A minibinder against a lipocalin-domain protein from Tigriopus californicus

A leucine at the start of an exposed strand marked the binding site, offering both a hydrophobic side chain and a backbone edge for hydrogen bonding. It belonged to the target, a lipocalin/cytosolic fatty-acid binding domain-containing protein from Tigriopus californicus. All structures and binding effects described here were predicted by computation, and none was measured in a laboratory.

Target sequence: MIRTFKMQLTIALLSLTLAGTTAFVTKSLCPDYVGRWYQQSELGNHRPGIEKCVHTEYQAYPNGTLSVYNGAIGEDLEVQEICGLAFCPDEANPAQCQVLFPFNPIPGTYWVLDTDYENWAAVYSCTDVLGLVKAEFAWVLAREPVLSPELLATAFEAYTSRGIDITEFETTVHDDGCTYEKPDPTCADEL

Starting binder, 65 residues: MRITLYVNEENAEKLIELFREHLPEYAREYLIEAVEENKDSDIEVDVPKESREAFLDMFDKINSQ

The two are predicted to dock like this:
């Protein structure tokens, strides 16, 4: 009798640890994700003509979509800017979002794999082209222009824990030549 | 940039046509060879830095259609 209870108690404890409240923490973009982020590193999406100082800013619209501002310093040392719109259509997965830019009528994926909201975010994008090609992109973002080595290592764990190879990430430069424009509040209004 | 090419008998020629239509020769030649050599396997490729602009331009063109 006592031995049977010990086995039942062990099974019951394991069943309690399988409750969904401990297995999944769903990240949300609002309200704690909005504001300014500085790119620390990127995988796969370094465009020619962009030199340094890559940064972004998100602001919430009343309808729950986000304005997206992307800024950088180009190779010609000119400010480069583009505005877009982000939305997170799956209420069950609020960190699985999409981003739309004026040059592209099909939204790109924007998945926040993990973030502490206050220091860093690990972002991933996967694009399927015609069912023939899958392209993978990633960005490590920070609230400061340069993230500490310890926090950067923590952010990279979001990729490595999911089996995403990080060896090809390229460091983004932030130096004394950087300017960080404050976006026009109407940046994405016409999208 | 990491890409996966979905290669099978149906898709191999479509992949080659996609690359010929949208990529310059320096960015597509090794991919076409890989598709021709790998008949029924998906191929993972880390795109060289020299080719990244060409791939981004291809994606932008296709997505703008």
């Amino acid at each position: 009798m006592i031995r049977t209870f010990k086995m039942q108690l062990t099974i019951a404890l394991l069943s309690l640890t399988l409750a969904g409240t401990t297995a999944f923490v769903t990240k949300s973009l609002c309200p704690d994700y909005v504001g300014r982020w500085y790119q620390q590193s990127e995988l796969g999406n370094h465009r020619p003509g962009i030199e340094k100082c890559v940064h972004t800013e998100y602001q919430a619209y009343p309808n729950g979509t986000l304005s997206v501002y992307n800024g950088a310093i180009g190779e010609d040392l000119e400010v480069q800017e583009i505005c877009g719109l982000a939305f997170c259509p799956d209420e069950a997965n609020p960190a699985q979002c999409q981003v739309l830019f004026p040059f592209n009528p099909i939204p790109g994926t924007y998945w926040v794999l993990d973030t502490d909201y206050e220091n860093w975010a690990a972002v991933y994008s996967c694009t399927d082209v015609l069912g023939l090609v899958k392209a993978e992109f990633a960005w490590v973002l920070a609230r400061e222009p340069v993230l500490s080595p310890e926090l950067l290592a923590t952010a990279f764990e979001a990729y490595t824990s999911r089996g995403i190879d990080i060896t090809e990430f390229e460091t983004t430069v932030h130096d004394d030549g950087c300017t960080y424009e404050k976006p026009d509040p109407t940046c994405a209004d016409e999208l | 940039m990491r890409i996966t090419l979905y290669v099978n008998e149906e898709n191999a020629e479509k992949l080659i046509e996609l690359f010929r239509e949208h990529l310059p020769e320096y960015a597509r030649e090794y991919l076409i060879e890989a598709v021709e050599e790998n008949k029924d396997s998906d191929i993972e490729v880390d795109v060289p830095k020299e080719s990244r602009e060409a791939f981004l331009d291809m994606f932008d063109k296709i997505n703008s259609q």

At the start, the binder's Thr4 and Tyr6 paired with the backbone of target Lys134 and Leu132, and its first helix gathered around the Leu132 side chain. Its third helix covered a hydrophobic patch that included target Val129, Val133, Ala135 and Phe137.

1. With Y6F, R52Q and D60N made together, predicted binding was improved over the start. In the binder's loop, Phe6 kept the tyrosine's contacts with target Leu132 and Lys134. On the third helix, Arg52 and Asp60 had formed salt bridges with target Glu170 and Arg47, whereas Gln52 and Asn60 hydrogen-bonded to target Asn45 and Asn104. Neutral amides may have suited these polar loops, but the pose also shifted, and the trial isolated no single change. This design became the running best.

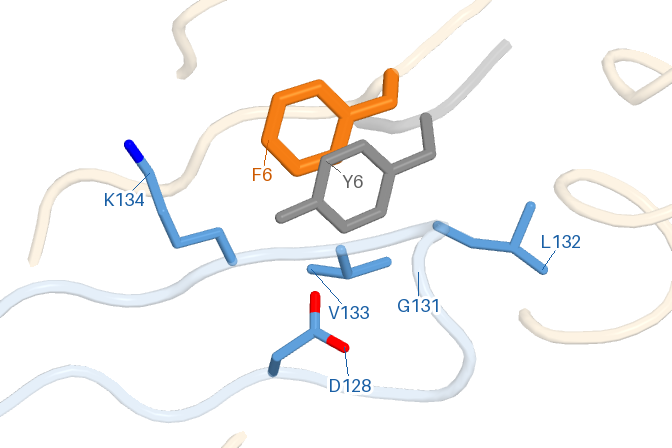
The Y6F change, with the old side chain in gray, the new one in orange and target residues including Leu132 and Lys134 in blue. Here and below, any dashes link polar atoms that lie close in one sampled model; the text counts only contacts that most of the models share.

2. The combination L18E, L56I and F59W scored far below the running best. Leu18, on the binder's first helix, had grazed the hydrophobic patch. On the third helix, Leu56 had rested on target Pro48 and Phe137, and Phe59 on Thr127, Val129, Val133 and Ala135. The variant could not be placed reliably, so a buried charge or an oversized ring remained only possible causes.

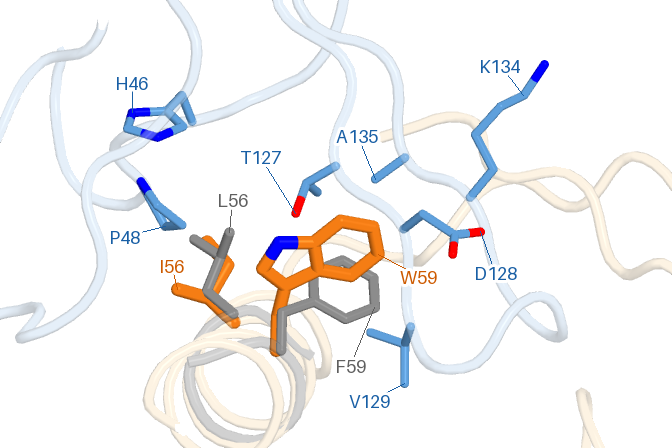
F59W and L56I, with the variant laid onto the earlier pose, near target Pro48, Val129 and Ala135.

3. L18F alone reduced predicted binding. The ring reached from the first helix to lie against target Val129 and Leu130, which the leucine had only brushed. The added contact did not explain the loss, although a bulkier residue might have disturbed the binder's own packing.

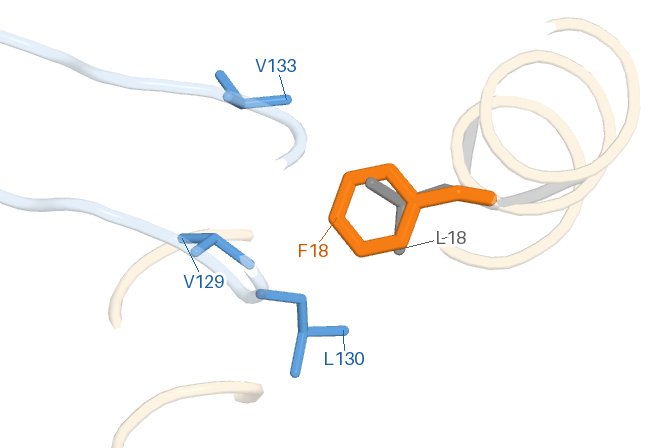
L18F, with the old binder laid onto the new pose, beside target Val129, Leu130 and Val133.

4. After L56E, predicted affinity was about the same. This third-helix position gave up target Pro48 and Phe137 for a glancing contact with His46, and binder Gln52 lost its hydrogen bond to target Asn45. New backbone bonds from binder Met1 and Arg2 to target Gly44 and Glu136 may have compensated. The change was not kept.

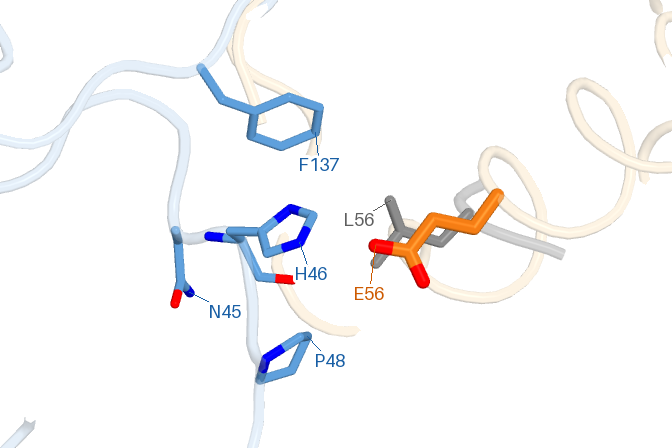
L56E among target Asn45, His46, Pro48 and Phe137.

5. E25K left predicted binding essentially unchanged. Neither side chain at this second-helix position made lasting contact with the target, which probably explained why reversing the charge mattered so little. Glu25 stayed.

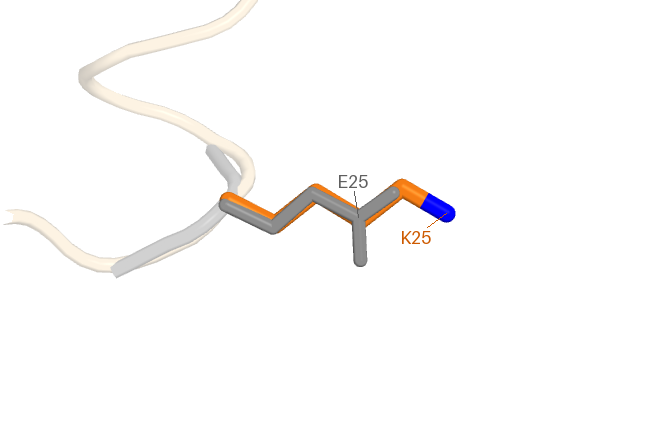
E25K, with the old binder laid onto the new pose and no target residue near enough to draw.

6. The reversion F6Y scored about level with the running best. Either ring lay against target Leu132 and Lys134 with the backbone hydrogen bond intact, and binder Lys14 regained contact with Leu132. The hydroxyl thus seemed unimportant, suggesting that the gain in the first trial came from R52Q, D60N or both. Phe6 was retained.

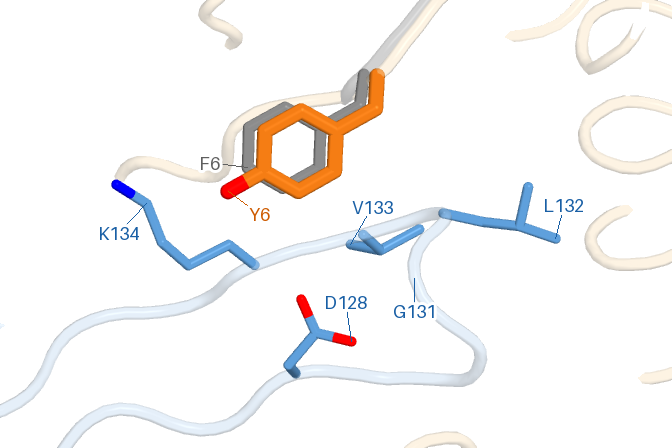
F6Y beside target Leu132, Val133 and Lys134.

7. D46I was predicted to boost binding. Asp46, on the binder's second strand, had sat close to the like charge of target Glu168, whereas isoleucine packed against that residue. Relief of repulsion was a plausible cause. The pose shifted too: binder Met1 and Arg2 gained backbone bonds to target Gly44 and Glu136, while binder Gln52 lost its bond to Asn45 and Leu56 left Pro48. The change was carried forward.

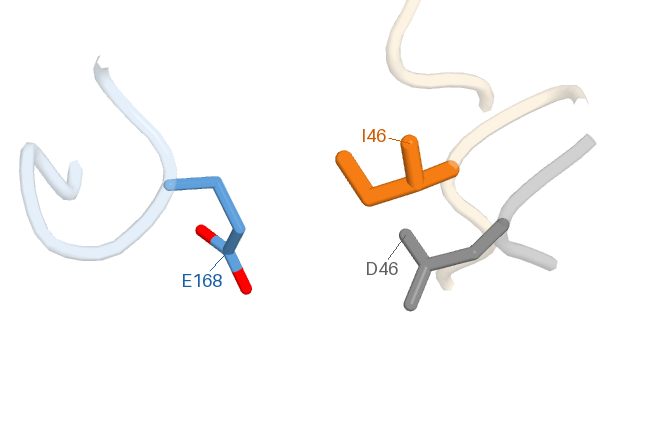
D46I next to target Glu168.

8. With L15I, predicted affinity was far higher. Both isomers touched target Leu132 from the first helix, so the direct contact did not account for the size of the gain. Elsewhere, binder Lys14 met Leu132, binder Ile46 met target Gly44, and the backbone bond of binder Met1 moved from Gly44 to Leu43. The shape of isoleucine may have seated the helix and nearby strands more favorably. This variant became the running best.

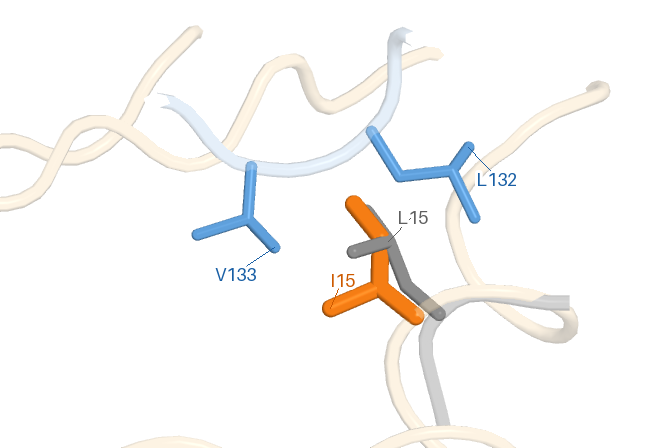
L15I beside target Leu132 and Val133.

9. Together, R2Y, V47I and Q52M greatly reduced predicted binding. Arg2, on the binder's first strand, had formed salt bridges with target Glu136 and Glu168 and a hydrogen bond to the Asp165 backbone. Tyrosine lost these, though it kept the strand pairing and bonded to target Arg3. In the binder's loop, Ile47 preserved a backbone bond to target Asn45, while Met52 replaced the glutamine's hydrogen bonds to target Asn45 and His46 with packing. The lost polar contacts were likely contributors, but their effects could not be separated.

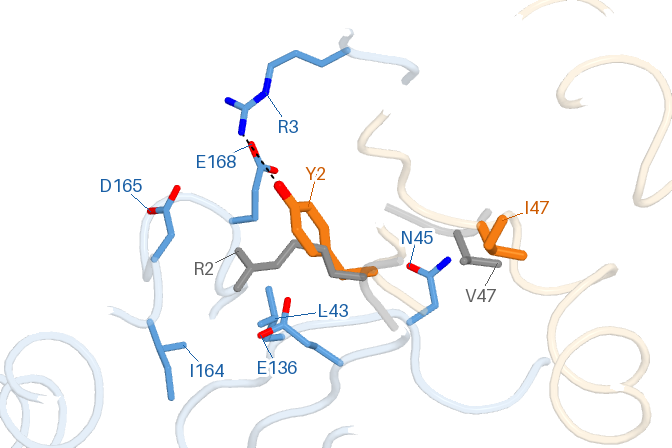
R2Y and V47I with target Arg3, Asn45, Glu136, Asp165 and Glu168.

10. N11Q was expected to reduce affinity sharply. Either amide touched target Leu132 from the first helix, but binder Met1, Ile46 and Val47 lost contacts with target Leu43, Gly44 and Asn45, respectively. An extra methylene at one end of the interface may have been enough to loosen the other.

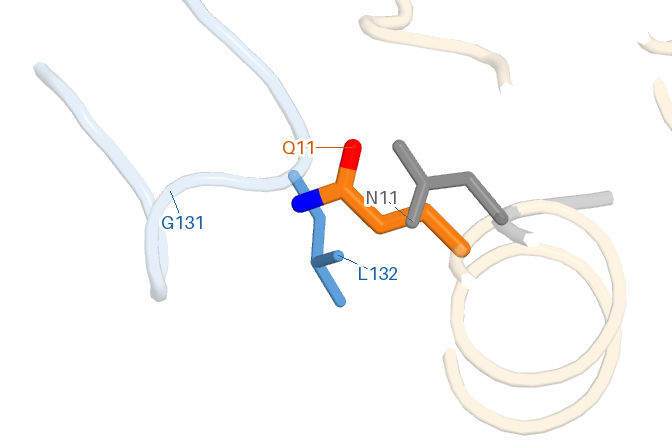
N11Q beside target Gly131 and Leu132.

11. K14R made no appreciable difference to predicted binding. Arginine preserved the positive charge and the long chain lying against target Leu132, consistent with a conservative replacement, although binder Lys49 lost its hydrogen bond to the backbone of target Ile50. The running best kept Lys14.

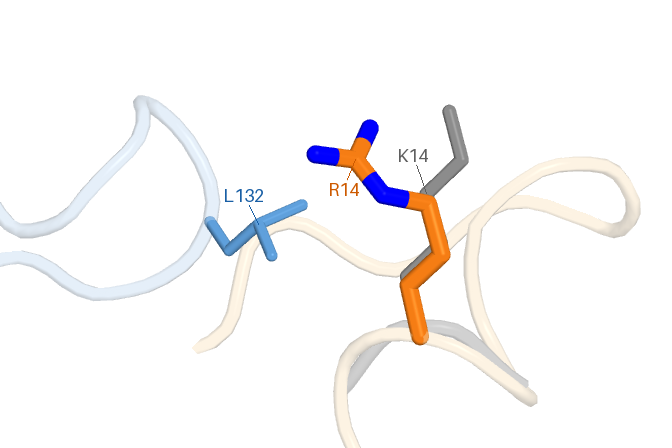
K14R next to target Leu132.

12. A variant carrying R2K, K14Q and F59P scored far below the running best. Lys2 formed a salt bridge with target Asp165 in place of the arginine's wider network, and Gln14 still touched target Leu132. Where Phe59 had covered target Val129 and Ala135, proline scarcely reached Val129, and the pose shifted. Proline can also distort a helix, so several causes were plausible.

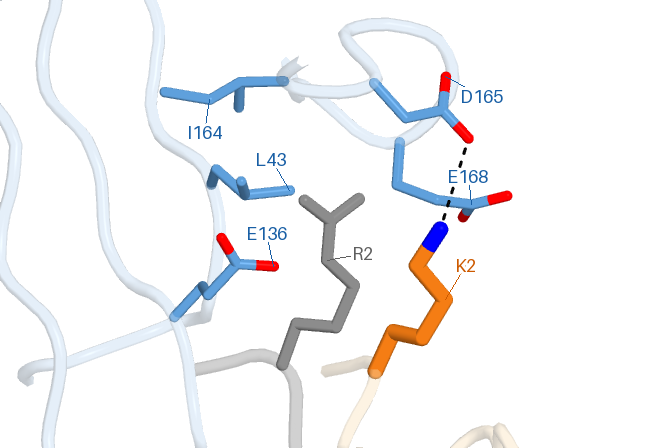
R2K among target Leu43, Glu136, Asp165 and Glu168.

13. Predicted affinity was lower with K14M. Methionine still lay against target Leu132, but binder Phe6 lost target Val133, and binder Lys49 exchanged its contacts with target His46 and Ile50 for Asn45. Since arginine had been tolerated, position 14 may have favored a positive charge, though no charged partner on the target was evident.

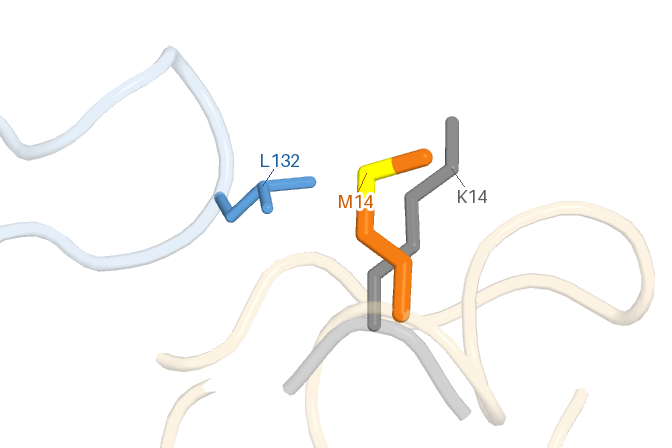
K14M next to target Leu132.

14. The changes R2K, I15V and N60E were predicted to diminish binding greatly. Lys2 only skimmed target Glu136 and Asp165, while the smaller Val15 still reached target Leu132. Glu60 lost the asparagine's hydrogen bond to target Asn104 and its packing against Ile106. Once again lysine did not reproduce the arginine's contacts, but it was never tested alone.

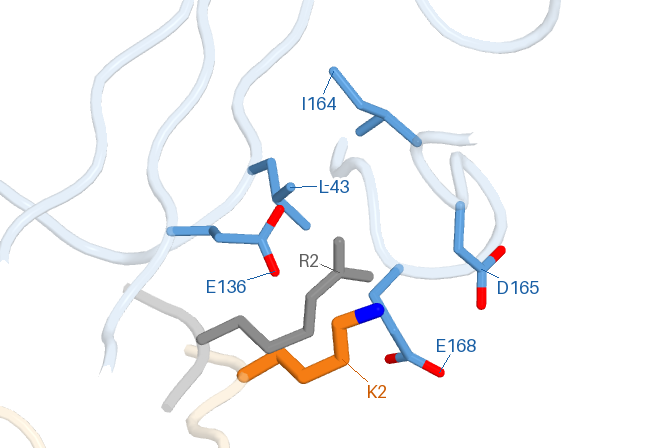
R2K with target Glu136, Ile164, Asp165 and Glu168.

15. I3Y scored far below the running best. Ile3 had sat against target Ala135 from the binder's first strand, and with tyrosine no dependable bound arrangement emerged. A large ring with a polar tip probably did not fit beside the paired strands.

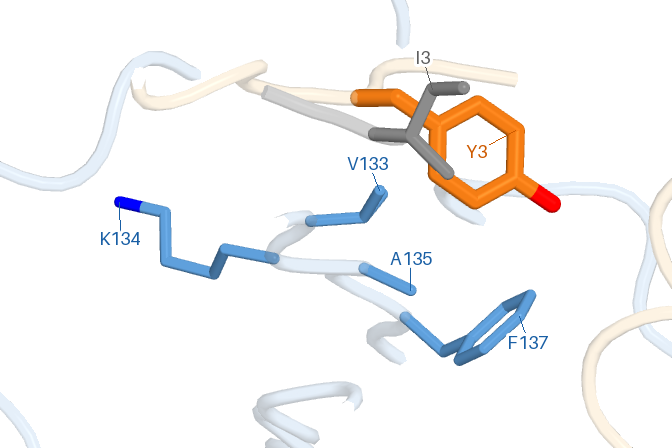
I3Y near target Val133, Lys134, Ala135 and Phe137.

16. With I15W, K49T and F59L, predicted affinity was much lower. From the third helix, Lys49 had stretched along target His46, Arg47 and Pro48, bonded to the Ile50 backbone and formed a salt bridge with Glu75. The short threonine retained only Pro48. Trp15 touched target Val133 as well as Leu132, and Leu59 met Val133 instead of Val129 and Ala135. The pose shifted, and lost reach, added bulk or poorer coverage could each have contributed.

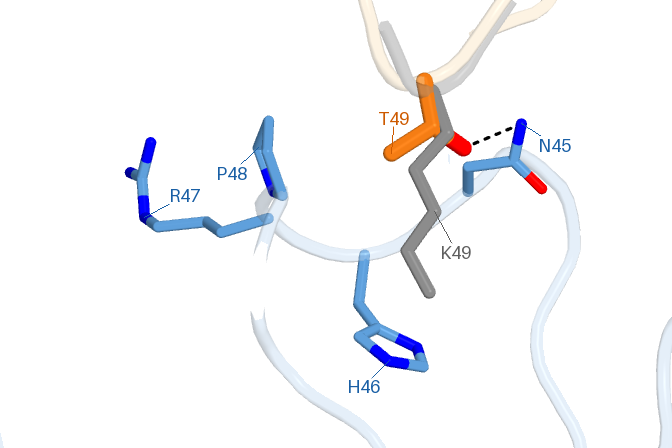
K49T, with the old binder laid onto the new pose, beside target Asn45, His46, Arg47 and Pro48.

The best design overall came from trial 8 and carried Y6F, L15I, D46I, R52Q and D60N. It scored far above the start, and its interface was predicted with confidence.

Final binder: MRITLFVNEENAEKIIELFREHLPEYAREYLIEAVEENKDSDIEVIVPKESQEAFLDMFNKINSQ

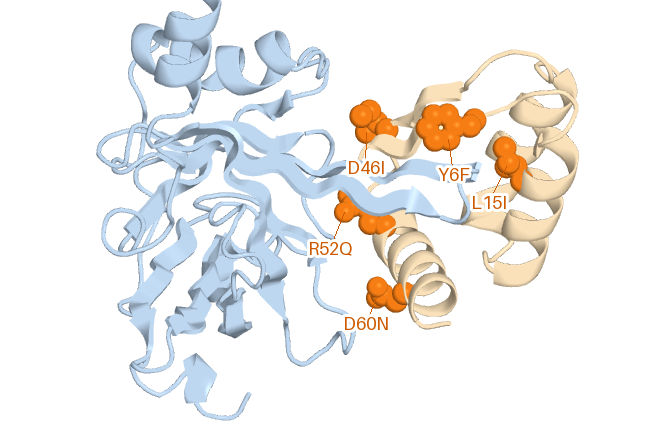
The final complex, with the target in pale blue, the binder in pale orange and the side chains that differ from the start as orange spheres.

The predictions favored a binder that paired its backbone with the target's exposed strand, through Arg2, Thr4 and Phe6, and surrounded that strand with closely fitted side chains. Around target Leu132, they favored asparagine at binder position 11, lysine or arginine at 14, isoleucine at 15, and phenylalanine or tyrosine at 6. Binder Ile3, Leu5, Phe59 and Ile62 covered the adjoining hydrophobic patch. Greater bulk was disfavored as tyrosine at 3, glutamine at 11 or phenylalanine at 18, and methionine was a poor substitute at 14.

Facing the target's acidic Glu136, Asp165 and Glu168, the predictions favored isoleucine over a negative charge at binder position 46. On the less direct evidence of combined changes, they also favored arginine at 2 for that acidic cluster, phenylalanine at 59 for the hydrophobic patch, and, for the target's loops, a long lysine at 49 with neutral amides at 52 and 60.